How does a binder grip a surface where greasy side chains lie among polar groups and exposed backbone? That was the problem posed by a helix and two neighbouring loop stretches of a Fis family transcriptional regulator from Streptococcus sobrinus.

The target sequence: MPLVQLNRLVSLIHDNNFSRTNRIIFTYNTNGQDPNQKIYHKIVNTLDCTSIYCRSIEERKSELAMIIPLFLNQINIQCNTSILGFEPDALKEMIDFNWPGNFSQLSSIIKKLALESSSYYITQQQVVAALELERKAMQTNSYYKKTEQLIAEHKSLFEYTQDIVREVLEHNHGNQTKTAKQLGISRTTLWRYLKSK

The starting nanobody: QVQLQESGGGLVQAGGSLRLSCTYSGQISDHSVLGWFRQAPGKERETVATIPYRGDRTQYADAVKGRFTISRDNAKDTVYLEMNSLKPEDTAVYYCASMYLTFGGEPETNWGQGTQVTVSS

Predicted starting complex, target first:
Amino acid sequence: MPLVQLNRLVSLIHDNNFSRTNRIIFTYNTNGQDPNQKIYHKIVNTLDCTSIYCRSIEERKSELAMIIPLFLNQINIQCNTSILGFEPDALKEMIDFNWPGNFSQLSSIIKKLALESSSYYITQQQVVAALELERKAMQTNSYYKKTEQLIAEHKSLFEYTQDIVREVLEHNHGNQTKTAKQLGISRTTLWRYLKSK
Amino acid sequence: QVQLQESGGGLVQAGGSLRLSCTYSGQISDHSVLGWFRQAPGKERETVATIPYRGDRTQYADAVKGRFTISRDNAKDTVYLEMNSLKPEDTAVYYCASMYLTFGGEPETNWGQGTQVTVSS
């Protein structure tokens, strides 16, 4: 929503006292699409909103043992399954995963496990297999996203090769012989890439 | 709270058949698992057969596969255990149970009173 339209909406709500006759709920994503939180502060300050901060899985890691069975209960209702729980080692695997996709990823994996389970308890083997497939899928998406970033930078292949060579050299603490061996190139080729251009 | 009452136990000769019934009352979750369990003297209670309240994914203990059949009639609020080719080692108290995942995430089991099955040789 453009900021001009947001300002009009906020003013309309404020000037007509809509919050006295209606319950208005805004959802705000902290993923950095609002520089300096301008939209957030405009809404909160103009409308005197009560704010509720929804913590991520990483911020709620200690609660995950309790949250996972609650999600399983909801999945049973939603998908008409009769899963009675996770085996203790299966639950441990779920808790130990870092969940980069947060609660939506967690919910999706629990749903997959419940629908695919051949027993009333989700086993460690099922969880490990599902999480391994999830890791591989995330690696593939990470490579695709990295490729898009490289295209957007408009660097030549030579320039990207120079960046790689410099990065490996830095990790090797300036050892050119080791760096050349690791990259599978001659020292003469290494020197060509290390030049300014 | 779910209440369960078994019936149909008794004395039968080896090779014979029995049909156990379990009537359940009270509020039962659509996501419950219904089951028959048994306990012989001096032994731990063991699973015999299970069936979901909704759906047909039955499970059986190895010792009873091919001989016992679990079924459910939700219109009569009843779960059955058809026991065929009975052996003396099937002698036990048979319990009906309902199992479900609580909102708090722990499995909970409600038990019936039990019915005695005795198989004579």

All structures here were computed, and each swap's effect was inferred from a model's assessment of the interface, not measured. Numbering ran sequentially along each chain, without an antibody scheme.

At the start, the binder's CDR1 laid His31 against target Asn76 and Ile77, and Val33 against Ser82, Leu84 and Tyr120. In CDR2, Thr50, Arg57 and Gln59 gathered around the target's Tyr120 loop, while Met99 and Leu101 of CDR3 met target Leu84. This design was our first baseline.

## Mutant 1: position 107

With p.Pro107Thr in CDR3, the nanobody was predicted to bind better. Proline had only grazed target Leu84 and Tyr121, whereas threonine packed against Leu84 and hydrogen-bonded to its backbone. Threonine's methyl and hydroxyl probably suited a spot offering both a hydrocarbon side chain and an accessible peptide group. This became the baseline.

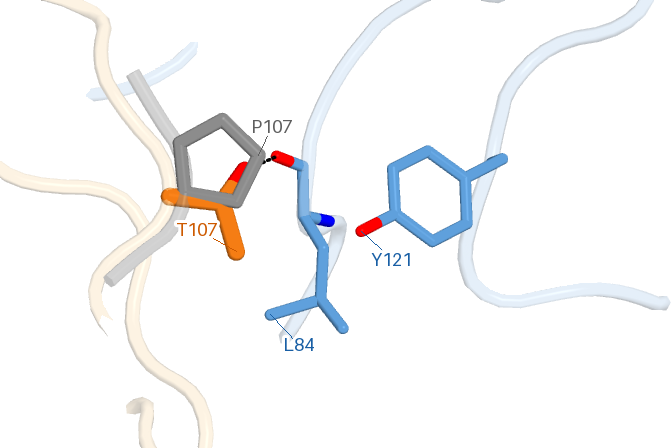
The p.Pro107Thr swap beside target Leu84 and Tyr121, with the old side chain gray, the new one orange and target residues blue. Dashes in these pictures mark polar contacts in a single prediction; the description keeps to bonds found in a majority of the models.

## Mutant 2: positions 100, 101 and 103

Three CDR3 swaps came together, p.Tyr100Arg, p.Leu101Tyr and p.Phe103Trp, and the mutant was predicted to bind better. Position 100 stayed peripheral. Leu101 had rested on target Leu72, Asn73 and Leu84, with a backbone hydrogen bond to Asn73; Tyr101 kept both leucines and traded Asn73 for Pro69 and Gly85. Phe103 had merely brushed target Leu70 and Asn73, but Trp103 settled against both and reached Ile77.

Larger rings plausibly covered more of the helix, though this mutant alone could not divide the credit. All three swaps entered the baseline.

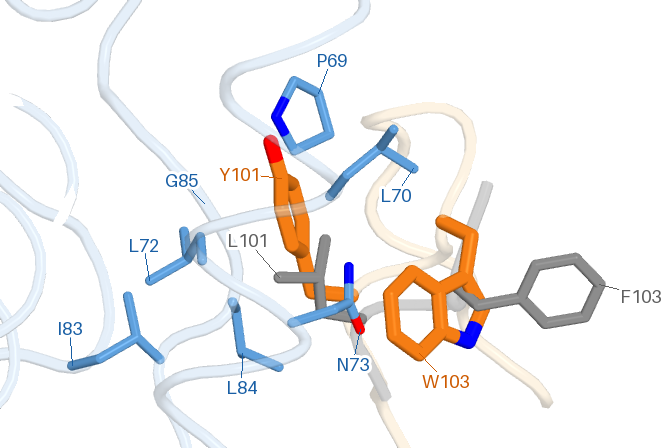
The p.Leu101Tyr and p.Phe103Trp swaps among target Pro69, Leu70, Leu72, Asn73 and Leu84.

## Mutant 3: position 101

The p.Tyr101Asp mutant was predicted to bind far worse. Tyrosine had bridged the target's helix, at Pro69 and Leu72, and its loop, at Leu84 and Gly85. With aspartate, no reliable arrangement emerged. A short, charged side chain would presumably be costly to bury on that largely nonpolar patch, and the baseline stood.

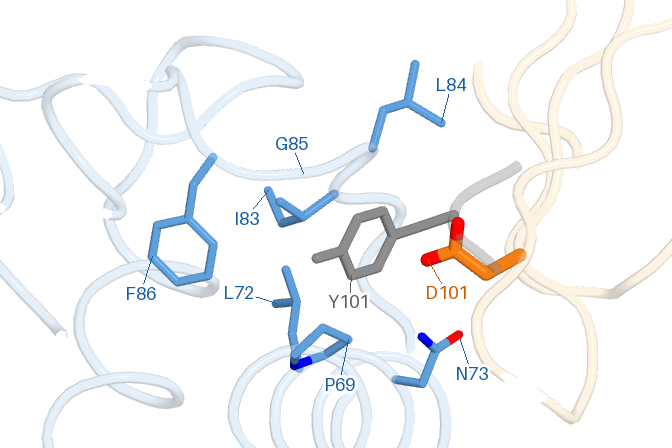
The p.Tyr101Asp mutant overlaid on the earlier pose, near target Pro69, Leu72, Leu84 and Gly85.

## Mutant 4: position 101

Next came p.Tyr101Thr, also predicted to bind far worse and discarded. The model could not place this nanobody with confidence. Threonine is neutral, so charge could not be the whole story; it was probably too small to span the patch that tyrosine had covered.

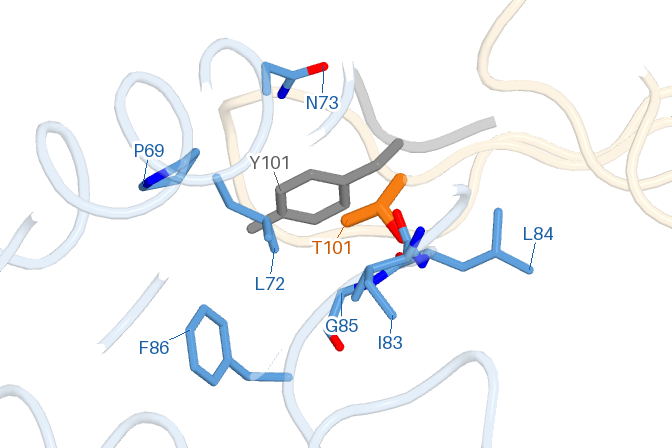
The p.Tyr101Thr mutant superimposed on the earlier pose, near target Pro69, Leu72, Leu84 and Gly85.

## Mutant 5: position 51

In CDR2, p.Ile51Gly gave a design predicted to bind far worse. Isoleucine had hardly touched target Tyr120, so lost contact did little to explain why the complex became uncertain. Perhaps isoleucine supported the nanobody's own fold, which flexible glycine would loosen. Ile51 stayed.

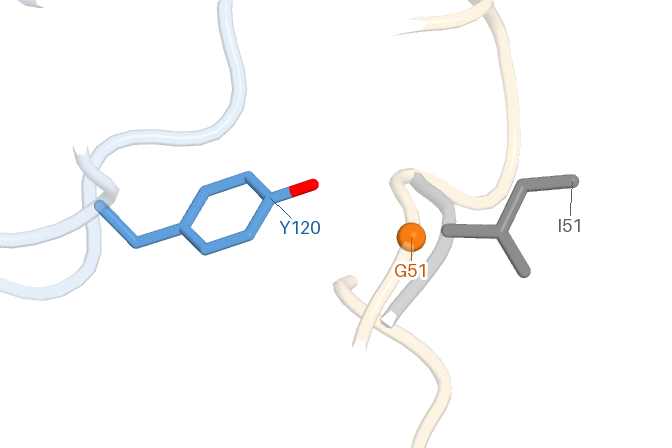
The p.Ile51Gly swap near target Tyr120.

## Mutant 6: position 103

Reversing one earlier swap, p.Trp103Phe left the nanobody predicted to bind worse. Phenylalanine still lay against target Leu70 and Asn73 but lost Ile77. This comparison isolated tryptophan's contribution, and suggested that its larger ring system helped by reaching further along the helix. The baseline kept Trp103.

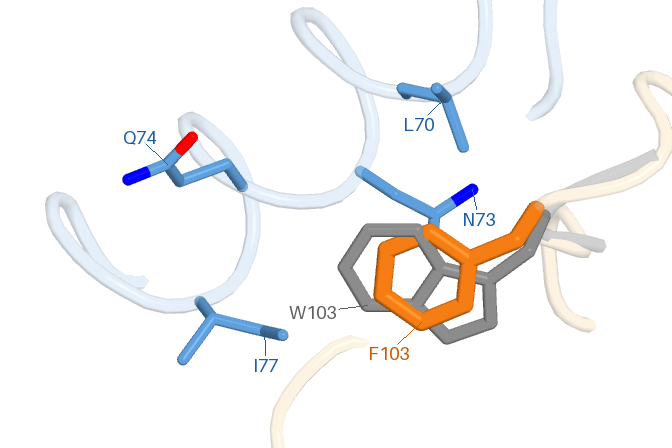
The p.Trp103Phe swap beside target Leu70, Asn73, Gln74 and Ile77.

## Mutant 7: position 101

The swap p.Tyr101Phe removed only a hydroxyl, yet the mutant was predicted to bind far worse. Phenylalanine retained target Pro69, Leu72, Leu84 and Gly85, and even added packing and a backbone hydrogen bond with Asn73. The contacts did not explain the drop: the hydroxyl seemed to matter, although no target partner for it had appeared. Tyrosine remained.

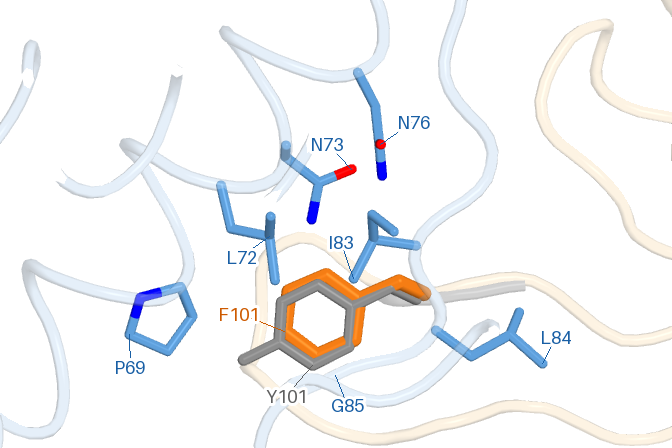
The p.Tyr101Phe swap among target Pro69, Leu72, Asn73, Leu84 and Gly85.

## Mutant 8: position 57

After p.Arg57Leu in CDR2, predicted binding was far worse. The binder's backbone still hydrogen-bonded to target Tyr120, but leucine could not replace arginine's side-chain bond to the backbone of target Ser117. Elsewhere, binder Tyr101 gained a backbone bond to target Asn73, without rescuing the design. A long polar side chain probably suited this serine-rich loop better, and Arg57 was retained.

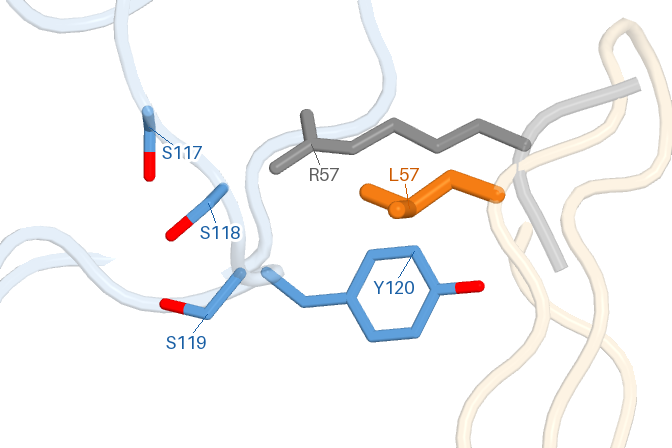
The p.Arg57Leu swap beside target Ser117, Ser118, Ser119 and Tyr120.

## Mutant 9: positions 31, 101 and 107

Combining p.His31Ser in CDR1 with p.Tyr101Gln and p.Thr107Tyr in CDR3 produced a mutant predicted to bind far worse, with no trustworthy pose. In the baseline, His31 had hydrogen-bonded to the backbone of target Asn76 and Thr81, and Thr107 to target Tyr121 and the Leu84 backbone. Both side chains were replaced along with the ring at 101, so no single swap could be blamed. None was kept.

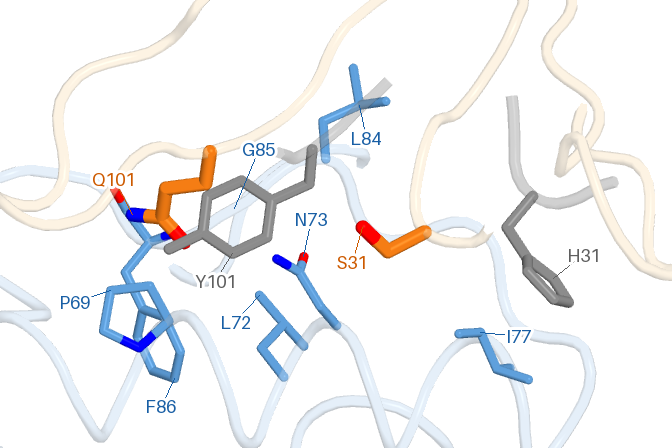
The p.Tyr101Gln and p.His31Ser swaps with target Pro69, Leu72, Asn73, Ile77 and Leu84.

## Mutant 10: position 101

Carrying p.Tyr101Arg, the nanobody was predicted to bind far worse, and its position on the target was unresolved. Arginine had ample length, but a flexible, charged chain was probably a poor substitute for a ring against target Pro69, Leu72 and Leu84. The baseline was unchanged.

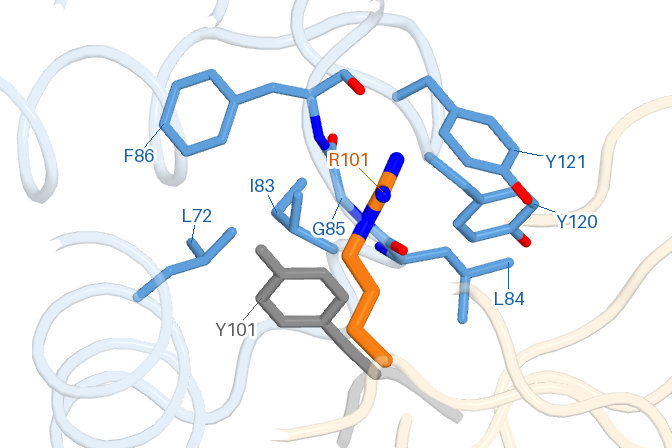
The p.Tyr101Arg mutant overlaid on the earlier pose, near target Leu72, Leu84, Gly85 and Tyr121.

## Mutant 11: positions 54, 101 and 104

This mutant joined p.Arg54Lys in CDR2 to p.Tyr101His and p.Gly104Pro in CDR3, and was predicted to bind far worse. Lys54 lost arginine's faint touch on target Ser82, and Pro104 remained marginal. His101 looked well seated, packing against target Pro69, Leu72, Asn73 and Leu84 and hydrogen-bonding to the backbone of Pro69 and Leu84.

Other contacts shifted, however. Although binder Pro52 gained target Tyr120, binder Thr102 lost its backbone bond to target Asn73, and Trp103 left target Asn73 and Ile77 for Met66. That disturbed hold on the helix may have been the cost, whichever swap caused it. All three were dropped.

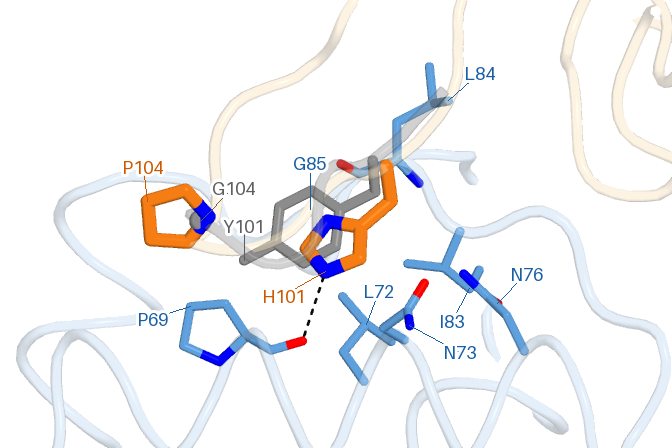
The p.Tyr101His and p.Gly104Pro swaps near target Pro69, Leu72, Asn73 and Leu84.

## Mutant 12: position 52

The CDR2 mutant p.Pro52Asn was predicted to bind worse. Both residues only skimmed target Ser82 and Tyr120, so the contacts offered no explanation. Asparagine may have surrendered proline's rigidity while gaining nothing in return. Proline stayed.

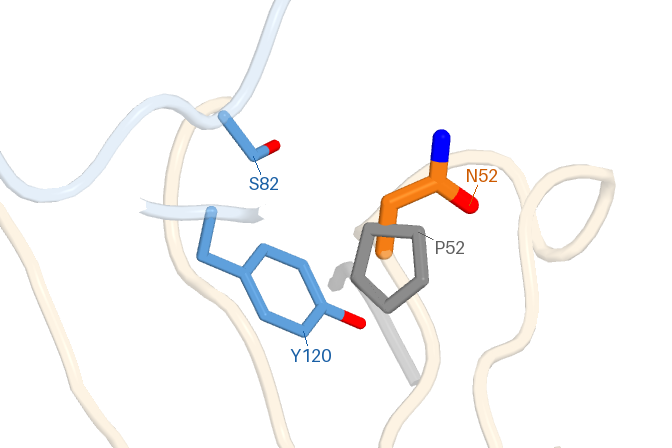
The p.Pro52Asn swap beside target Ser82 and Tyr120.

## Mutant 13: position 105

With p.Gly105Phe in CDR3, the design was predicted to bind far worse and was set aside. Glycine had scarcely reached target Pro69, and phenylalanine yielded no dependable complex. The loop possibly needed glycine's backbone freedom, or lacked room for a ring.

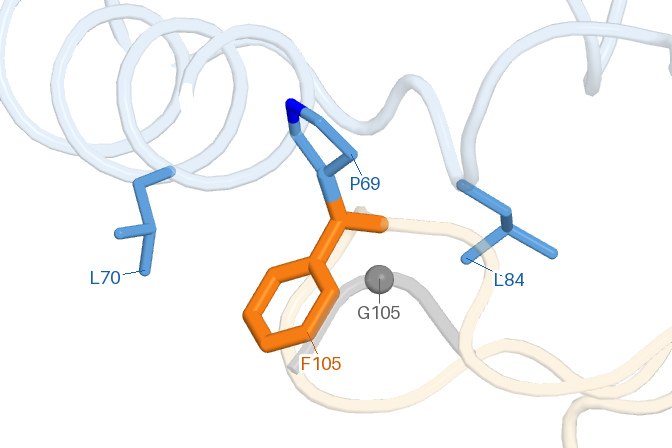
The p.Gly105Phe swap near target Pro69, Leu70 and Leu84.

## Mutant 14: position 50

Trimming CDR2 with p.Thr50Ala gave a mutant predicted to bind better. Alanine lay against target Tyr120 as threonine had, and binder Pro52 now packed against that residue too. The smaller side chain may have let the tyrosine nestle closer to CDR2. This became the baseline.

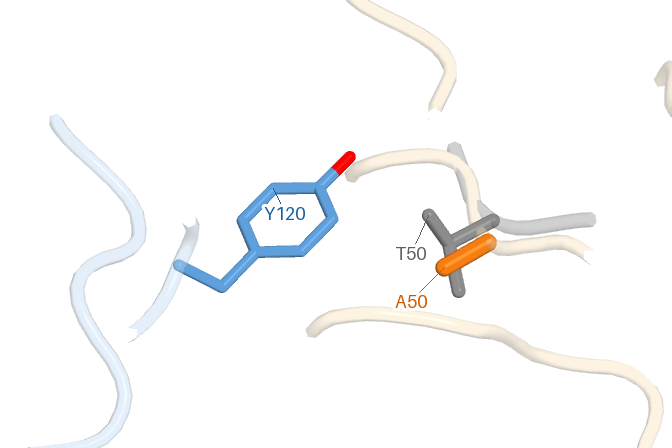
The p.Thr50Ala swap against target Tyr120.

## Mutant 15: position 52

On that background, p.Pro52Gln was predicted to bind about equally well. Glutamine traded proline's packing on target Tyr120 for packing on Ser82. It hydrogen-bonded to target Ser82 and the Asn80 backbone, while its own backbone bonded to Tyr120.

Nearby, binder His31 and Arg54 gained bonds to target Asn80, and Arg57 to target Ser119, but His31 lost its bond to target Thr81, and Gln59 its bond to target Ser118. Gains and losses apparently cancelled, and the baseline kept proline.

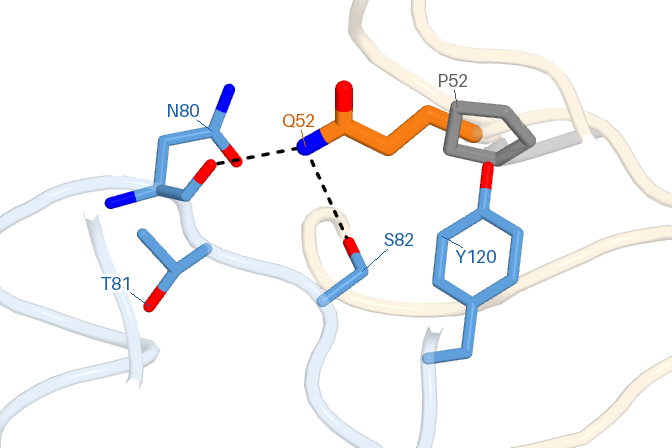
The p.Pro52Gln swap among target Asn80, Thr81, Ser82 and Tyr120.

## What the predictions favored

The best design was mutant 14, carrying p.Thr50Ala, p.Tyr100Arg, p.Leu101Tyr, p.Phe103Trp and p.Pro107Thr. It was predicted to bind far better than the start, with moderate confidence in its modelled interface.

Its sequence: QVQLQESGGGLVQAGGSLRLSCTYSGQISDHSVLGWFRQAPGKERETVAAIPYRGDRTQYADAVKGRFTISRDNAKDTVYLEMNSLKPEDTAVYYCASMRYTWGGETETNWGQGTQVTVSS

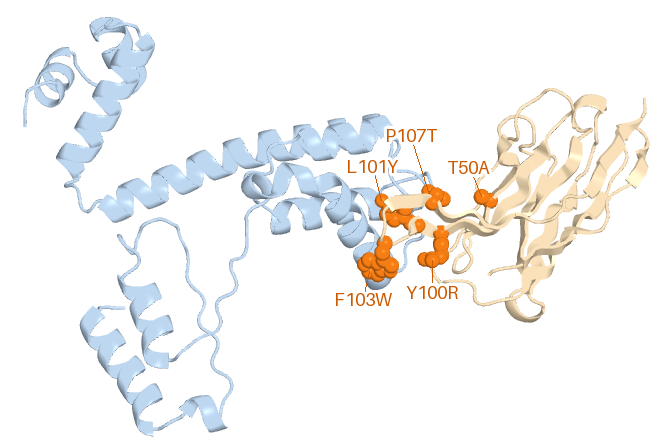
The whole final complex, with the target pale blue, the binder pale orange and side chains differing from the start as orange spheres.

So what did this target want? The predictions favored broad aromatic coverage from CDR3: tyrosine specifically at 101, between the target's helix and Leu84 loop, and tryptophan at 103, reaching target Ile77. Around these, they favored polar side chains able to bond to target backbone, as Thr107 did. Binder His31 and Gln59 did likewise, and Val33 and Met99 covered target Leu84, although none of those was tested alone.

Near target Tyr120, the predictions preferred a small alanine at binder position 50, proline or glutamine at 52, and arginine over leucine at 57, even though its bond to target Ser117 was absent from the final model. They argued against replacing Tyr101, even with phenylalanine, shrinking Trp103, stripping Ile51 to glycine or putting a bulky ring at Gly105. Extra hydrogen bonds alone did not guarantee better predicted binding.